# Reshaping a minibinder against a helicase ATP-binding domain

The surface covered by this 77-residue minibinder combined an exposed strand edge with a largely hydrophobic patch of helices and loops. It belonged to a helicase ATP-binding domain-containing protein from Eumetazoa. All structures and binding effects here were computed and would need experiments to confirm them.

Target sequence: MWPTVLSGFDVIGIAQTGTGKTLSFLLPIFVHLDNQPIPSSQRKGPGCLILSPTRELALQIHSEVKKYRYKKMKSVCLYGGGDRKMQVDSVLEGVDIIIATPGRLNDLVCDNVVKLKTITFVVLDEADRMLDMGFEPQIKIVLNSVRPDRQTVMTSATWPQGVRRMAESYTKDPFLIVIGSLDLTACSTVTQVVEVIRDEEKQTRVTI

Starting binder: MKQTLTFRLELPNGKVITVIDFNASSIERVLKALLWLAFMAAAPEAENDDDGDIDIEKLVERLKKLDKKIDKAVESQ

Modelled complex:
């Protein structure tokens, strides 16, 4: 039985690179993992997978996860060009959070080093960049191995048709969250718009 | 037919946050969208650390409390 809180909704975040977005998905991850019916200490495998387009971005995320040291959760960063044996050994010691580039992750899944059946939260970080780099086939392979009732968060700086198709394929009824004045051209049906103004001002806008 | 609900917040510093729900079918989804709006609005201020420390455990506990309030509001439907 899953309370509504424990099985949060999918999210697509559209924001320019460098807007502090790592914490914006790490907090939901920590809430999610804490709220799972099986405690992290008893889970036989990782609970969270974060996919990122490059070694450098994956290492940045891993550094942030380690900085917070939340409840002694263990994390590993998996990427091409690094020491594969050390990455394998780290996974086999047991981890809660995997941060990975798609190619190395698929390599280790194919070798049965990484098992994805316990993953309940997935982040697709910088999806527009992963699409531009040609990673969608590898992402598809990975996500076919993850349970379909996962929570998925997808981040992107832009919202082109290719990213929209990824969102349709990998998320279910997501919220779209836009930071800034991104031009959203694909809204085919709008029945209601409500504007919220901070502080004591209020403004309600309804658009059909 | 799908109904789309959009929440837009413009902060005093000019930051604009838009949350769009393309399947606005329940009070739970409305409350969760508003939770996301509030969370994203507060993010720069979570980085303002007069003491120099971010207490991640406090932040997680605050989010869990808000999630529980949403559960109670939904149950009262």
């Amino acid at each position: 039985m899953w309370p509504t809180v424990l099985s949060g909704f999918d999210v697509i975040g559209i924001a320019q690179t460098g807007t502090g977005k790592t914490l914006s998905f790490l907090l939901p991850i920590f809430v999610h993992l804490d709220n799972q019916p099986i405690p992290s200490s008893q889970r036989k495998g990782p609970g969270c997978l974060i996919l990122s387009p490059t070694r450098e971005l994956a290492l940045q995320i891993h550094s942030e996860v380690k900085k917070y040291r939340y409840k002694k959760m263990k994390s590993v960063c998996l990427y091409g060009g690094g020491d594969r044996k050390m990455q394998v050994d780290s996974v086999l010691e047991g981890v809660d959070i995997i941060i990975a580039t798609p190619g190395r992750l698929n390599d280790l899944v194919c070798d049965n080093v990484v098992k994805l059946k316990t993953i309940t939260f997935v982040v697709l970080d910088e999806a527009d960049r992963m699409l531009d780099m040609g990673f969608e086939p590898q992402i598809k392979i990975v996500l076919n191995s993850v349970r379909p009732d996962r929570q998925t968060v997808m981040t992107s700086a832009t919202w082109p048709q290719g990213v929209r198709r990824m969102a349709e394929s990998y998320t279910k009824d997501p919220f779209l969250i836009v930071i800034g004045s991104l031009d959203l051209t694909a809204c085919s049906t709008v029945t209601q718009v409500v504007e919220v103004i901070r502080d004591e001002e209020k403004q309600t806008r309804v658009t059909i | 037919m799908k109904q789309t609900l959009t929440f837009r917040l413009e902060l005093p510093n000019g930051k604009v946050i838009t949350v769009i729900d393309f399947n606005a079918s329940s009070i739970e989804r409305v409350l969760k969208a508003l939770l996301w709006l509030a969370f994203m609005a507060a993010a720069p201020e979570a980085e303002n650390d007069d003491d120099g420390d971010i207490d991640i455990e406090k932040l997680v506990e605050r989010l869990k409390k808000l999630d529980k309030k949403i559960d109670k509001a939904v149950e009262s439907q």

The binder's second strand paired with the target's Leu176, Val178 and Gly180. Its first helix lay across the target's Phe9, Pro28 and Phe175, and its second covered Leu27, Val31 and Tyr70. Each variant was built on the best design so far, the incumbent, and compared with it.

## Phenylalanine in place of Thr18 and Arg29

Given phenylalanine in place of both Thr18 and Arg29, the binder was predicted to bind far worse. Thr18 had paired with the target's Val178 backbone, while Arg29 had packed against Phe9 and Phe175 and hydrogen-bonded to Asp173's backbone. Phenylalanine's side chain cannot donate that bond, but the variant could not be placed reliably, leaving the cause open.

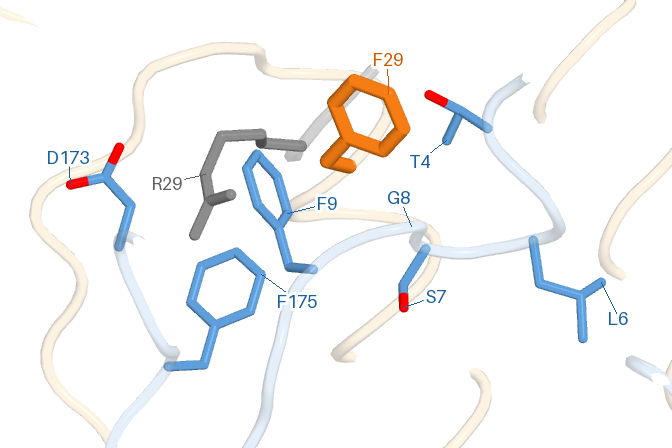
Phenylalanine in place of Arg29 near the target's Phe9, Asp173 and Phe175, with the old side chain gray, the new orange and target residues blue. The close-ups each come from a single predicted structure, whose polar contacts are dashed; the text counts only contacts that most of the models share.

## Alanine in place of Phe39

Putting alanine in place of Phe39 was expected to weaken binding. The ring had rested on the target's Ser24, Leu27 and Pro28, whereas alanine only grazed Leu6 and Leu27, and the binder shifted. A methyl group was probably too small to cover this patch.

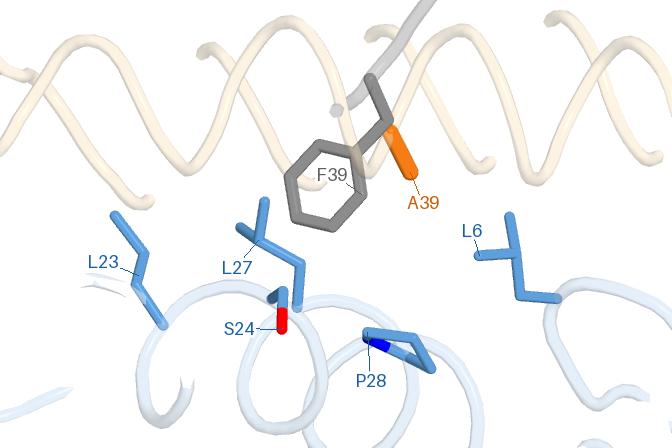
Alanine in place of Phe39, with the target's Ser24, Leu27 and Pro28.

## Histidine in place of Ser25

With histidine in place of Ser25, predicted affinity was higher. Serine, in a binder loop, had made no lasting target contact. Histidine brushed the target's Asp173 as the binder repositioned, and the binder's Ile17 left Ile179. So light a touch did not clearly explain the gain. This variant became the incumbent.

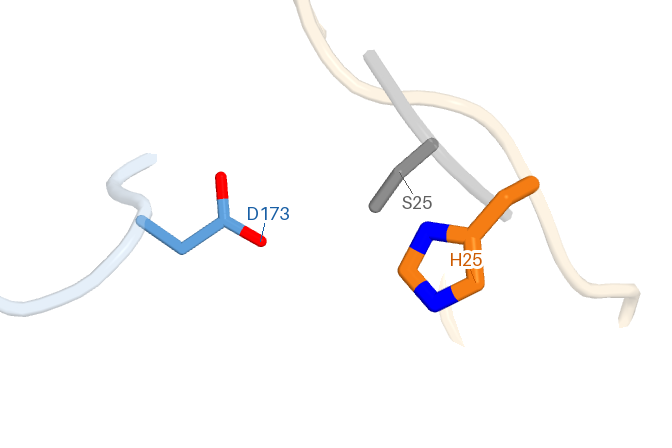
Histidine in place of Ser25, with the target's Asp173.

## Proline in place of Gln3, aspartate in place of Thr18

When proline stood in place of Gln3 and aspartate in place of Thr18, modelled binding weakened. Pro3 skimmed the target's Gln203, where glutamine had made no stable contact, and Asp18 kept the backbone bond to Val178. The contacts offered no clear reason for the decline.

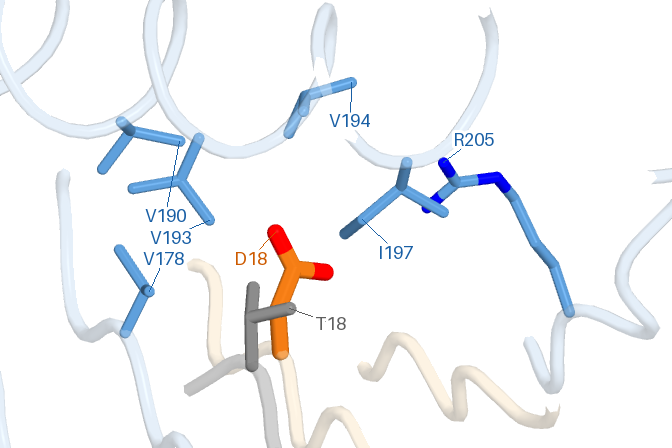
Aspartate in place of Thr18, with the target's Val178, Val194 and Ile197.

## Histidine in place of Ile20, isoleucine in place of Asp21

The binder with histidine in place of Ile20 and isoleucine in place of Asp21 fell far behind the incumbent in predicted binding. His20 kept the backbone bond to the target's Leu176 but lost isoleucine's packing against it. Ile21 touched Phe175, as aspartate had. Lost hydrophobic contact was a plausible cause, though neither substitution was tested alone.

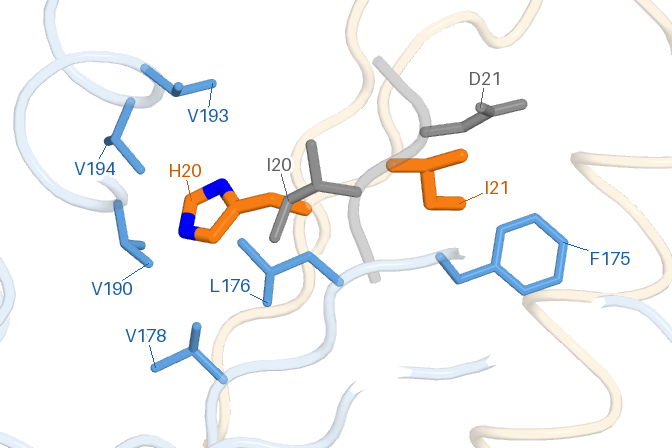
Histidine in place of Ile20 and isoleucine in place of Asp21, with the target's Phe175 and Leu176.

## Serine in place of Thr18, tryptophan in place of Arg29

Serine in place of Thr18, with tryptophan in place of Arg29, strongly disfavored binding in the prediction. Ser18 still paired with the target's Val178. Trp29 packed on Gly8, Phe9 and Phe175, but lost the hydrogen bond and salt bridge that arginine made with Asp173 in the incumbent. Both aromatic replacements of Arg29 thus fared badly, suggesting its polar tip mattered, although Thr18 changed each time too.

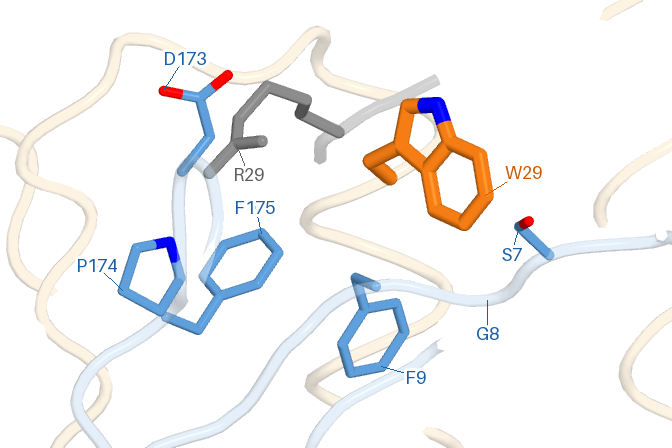
Tryptophan in place of Arg29, with the target's Phe9, Asp173 and Phe175.

## Arginine in place of Leu34, threonine in place of Ala38

Given arginine in place of Leu34 and threonine in place of Ala38, the binder was expected to bind worse. Neither original residue had consistently touched the target. Arg34 just reached its Glu201 and Thr204, Thr38 stayed clear, and the binder moved. These more polar side chains may have disturbed the first helix's packing within the binder.

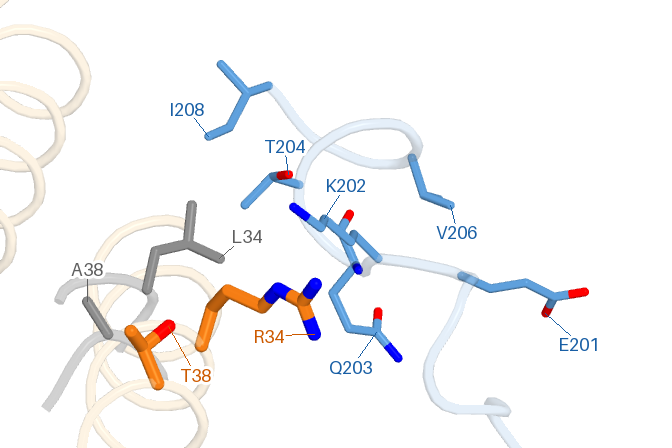
Arginine in place of Leu34 and threonine in place of Ala38, with the target's Glu201 and Thr204.

## Proline in place of Glu28, alanine in place of Glu47

Introducing proline in place of Glu28 and alanine in place of Glu47 made computed binding much weaker. Position 28 lost its contact with the target's Phe9, while position 47 had no steady partner before or after. The binder's Lys32 and Trp36 also came off Phe175. Proline lacks a backbone amide hydrogen and may have distorted the first helix, though its effect was not isolated.

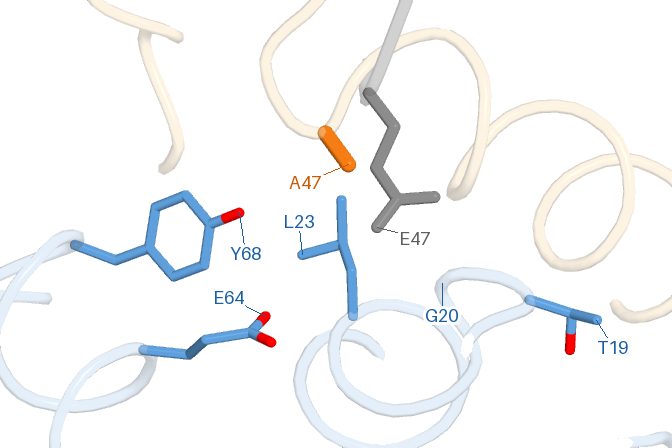
Alanine in place of Glu47, with the target's Thr19, Gly20 and Glu64.

## Proline in place of Thr4, valine in place of Pro44

With proline in place of Thr4 and valine in place of Pro44, predicted affinity rose. Pro4 packed against the target's Arg198, whereas the incumbent's threonine had no firm contact. Position 44 engaged the target in neither form. The new packing, removal of a helical proline, or both could have helped. Both substitutions were carried forward in the new incumbent.

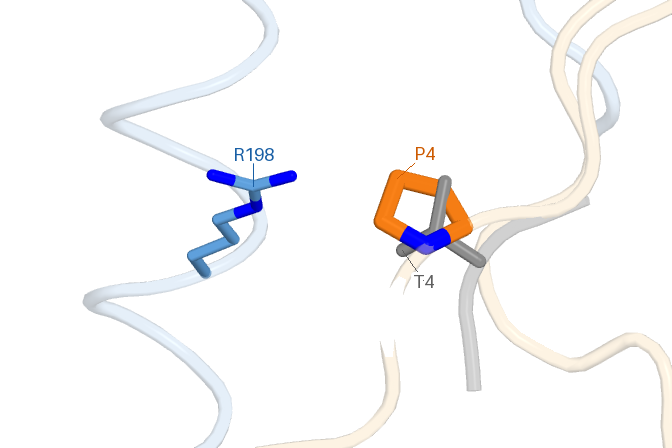
Proline in place of Thr4, with the target's Arg198.

## Isoleucine in place of Lys15, aspartate in place of Thr18

When isoleucine was put in place of Lys15 and aspartate in place of Thr18, modelled binding stayed about the same, and the incumbent remained. Like lysine, Ile15 only brushed the target's Ile179 and Gly180, now also Thr19. Asp18 again paired with Val178. Its tolerance here hinted that Pro3 had caused the earlier decline, but the background differed and Ile15 might have compensated.

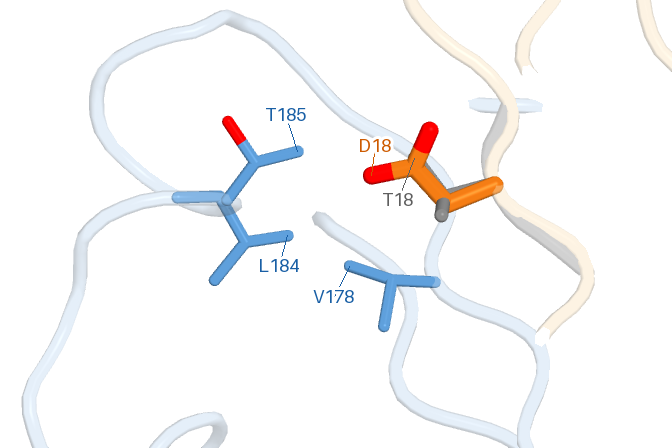
Aspartate in place of Thr18, with the target's Val178, Leu184 and Thr185.

## Glutamate in place of Lys32, glycine in place of Leu59

The binder with glutamate in place of Lys32 and glycine in place of Leu59 was predicted to underperform the incumbent badly. Glu32 retained the target's Phe9 and Phe175 and added Leu6, but Gly59 hardly reached Leu27, which leucine had covered. Glycine removes hydrophobic bulk and tends to loosen helices, though the charge reversal could also have contributed.

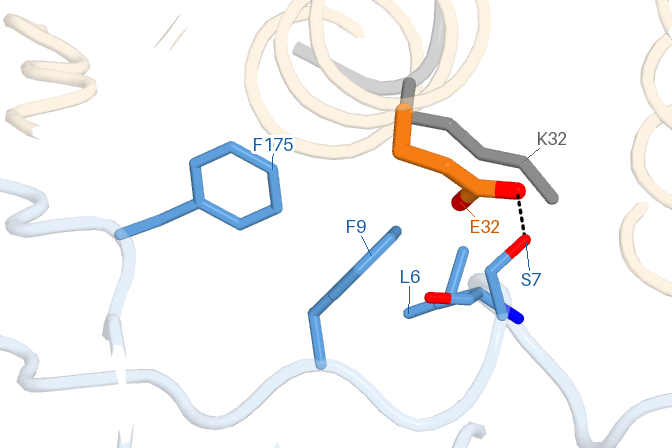
Glutamate in place of Lys32, with the target's Leu6, Phe9 and Phe175.

## Valine in place of Ala43

Valine in place of Ala43 heavily disfavored computed binding. Alanine had sat against the target's Leu23 and Ser24. Valine kept these and added Gly20, while the binder's Glu57 lost its hydrogen bond to Lys71's backbone. The branched side chain perhaps crowded a tight space or suited the helix less well.

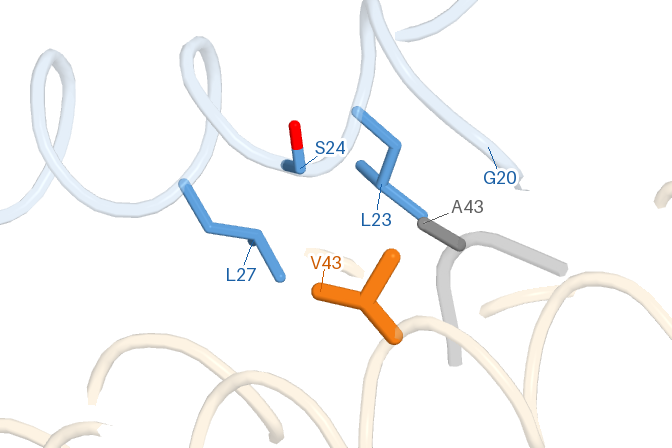
Valine in place of Ala43, with the target's Gly20, Leu23 and Ser24.

## Alanine in place of Gly14

Given alanine in place of Gly14, the binder was expected to bind about as before. Glycine had lightly touched the target's Gly180, Ser181 and Leu182, while alanine packed on Leu182 and formed a backbone hydrogen bond with it. Closer contact brought no evident benefit, and the substitution was not kept.

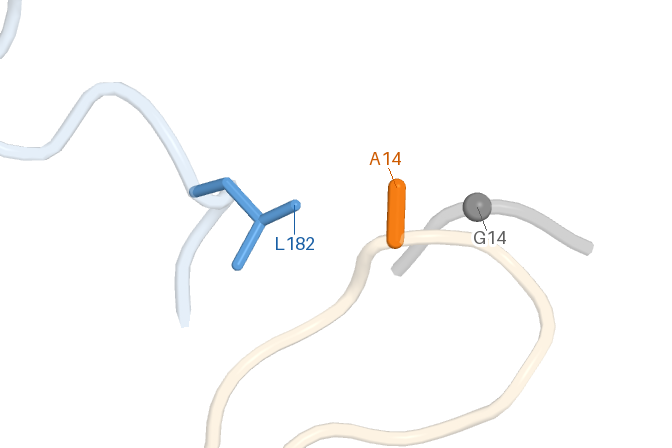
Alanine in place of Gly14, with the target's Leu182.

## Glutamine in place of Trp36

Placing glutamine in place of Trp36 loosened predicted binding. The indole had spanned the target's Val11, Pro28, Val153, Phe175 and Ile177, but glutamine retained only Phe175 and Ile177. A smaller, polar side chain apparently left this hydrophobic pocket underfilled.

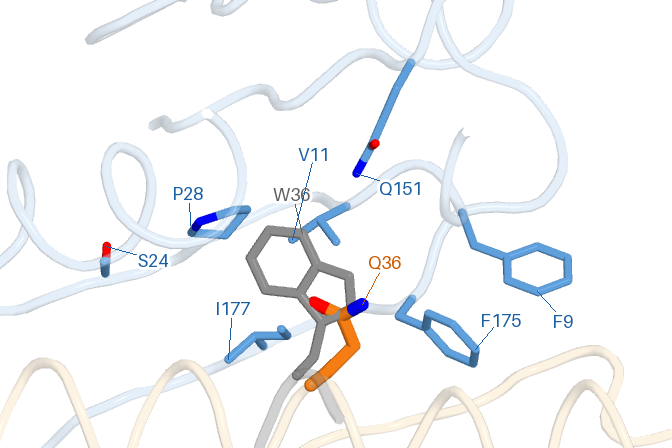
Glutamine in place of Trp36, with the target's Val11, Pro28, Phe175 and Ile177.

## Arginine in place of Trp36

With arginine in place of Trp36, modelled affinity was far lower. Arginine gave up tryptophan's packing and merely grazed the target's Leu6, Pro28 and Val31 as the binder shifted. The cost of burying a charge may explain why it fared worse than glutamine.

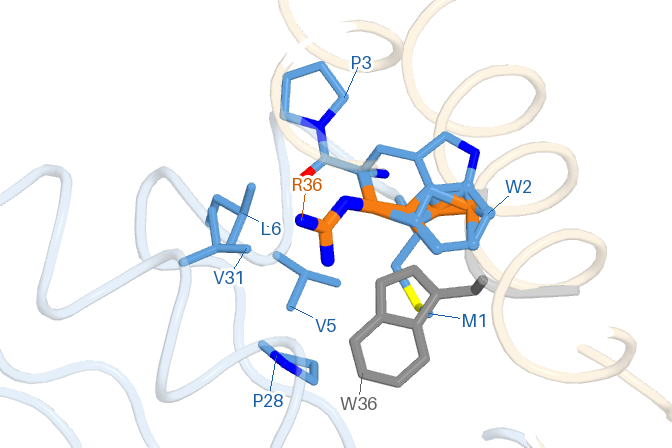
Arginine in place of Trp36, with the target's Leu6, Pro28 and Val31.

## What the target wanted from a binder

The best design carried proline in place of Thr4, histidine in place of Ser25 and valine in place of Pro44. It was predicted to bind far better than the start, with a confidently modelled interface.

Final binder: MKQPLTFRLELPNGKVITVIDFNAHSIERVLKALLWLAFMAAAVEAENDDDGDIDIEKLVERLKKLDKKIDKAVESQ

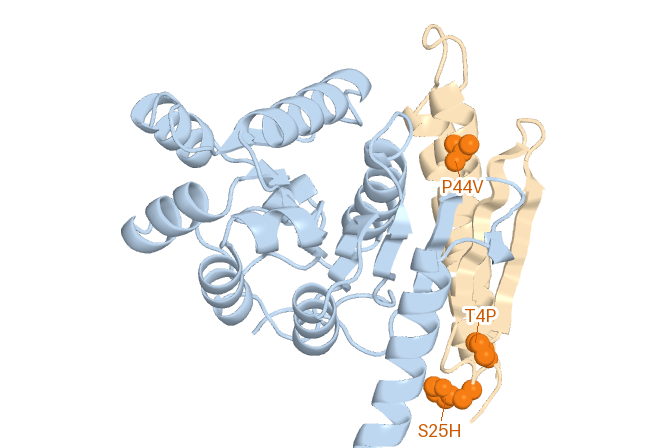
The final complex, with the target pale blue, the binder pale orange and side chains that differ from the start as orange spheres.

The predictions favored keeping large aromatics at binder positions 36 and 39, over the hydrophobic surface around the target's Pro28, and a small alanine at 43. Less certainly, since the evidence came from paired substitutions, they favored Ile20 against the target's Leu176, Leu59 against Leu27, and Arg29 reaching Asp173. Backbone pairing along the target's strand edge also carried the interface.

Predicted gains came at the margins, from the binder's His25 and from Pro4 with Val44. The models argued against polar or charged residues at 36, shrinking 39 or enlarging 43 to valine, and more tentatively against introducing proline or glycine into the helices or polar groups at 34 and 38.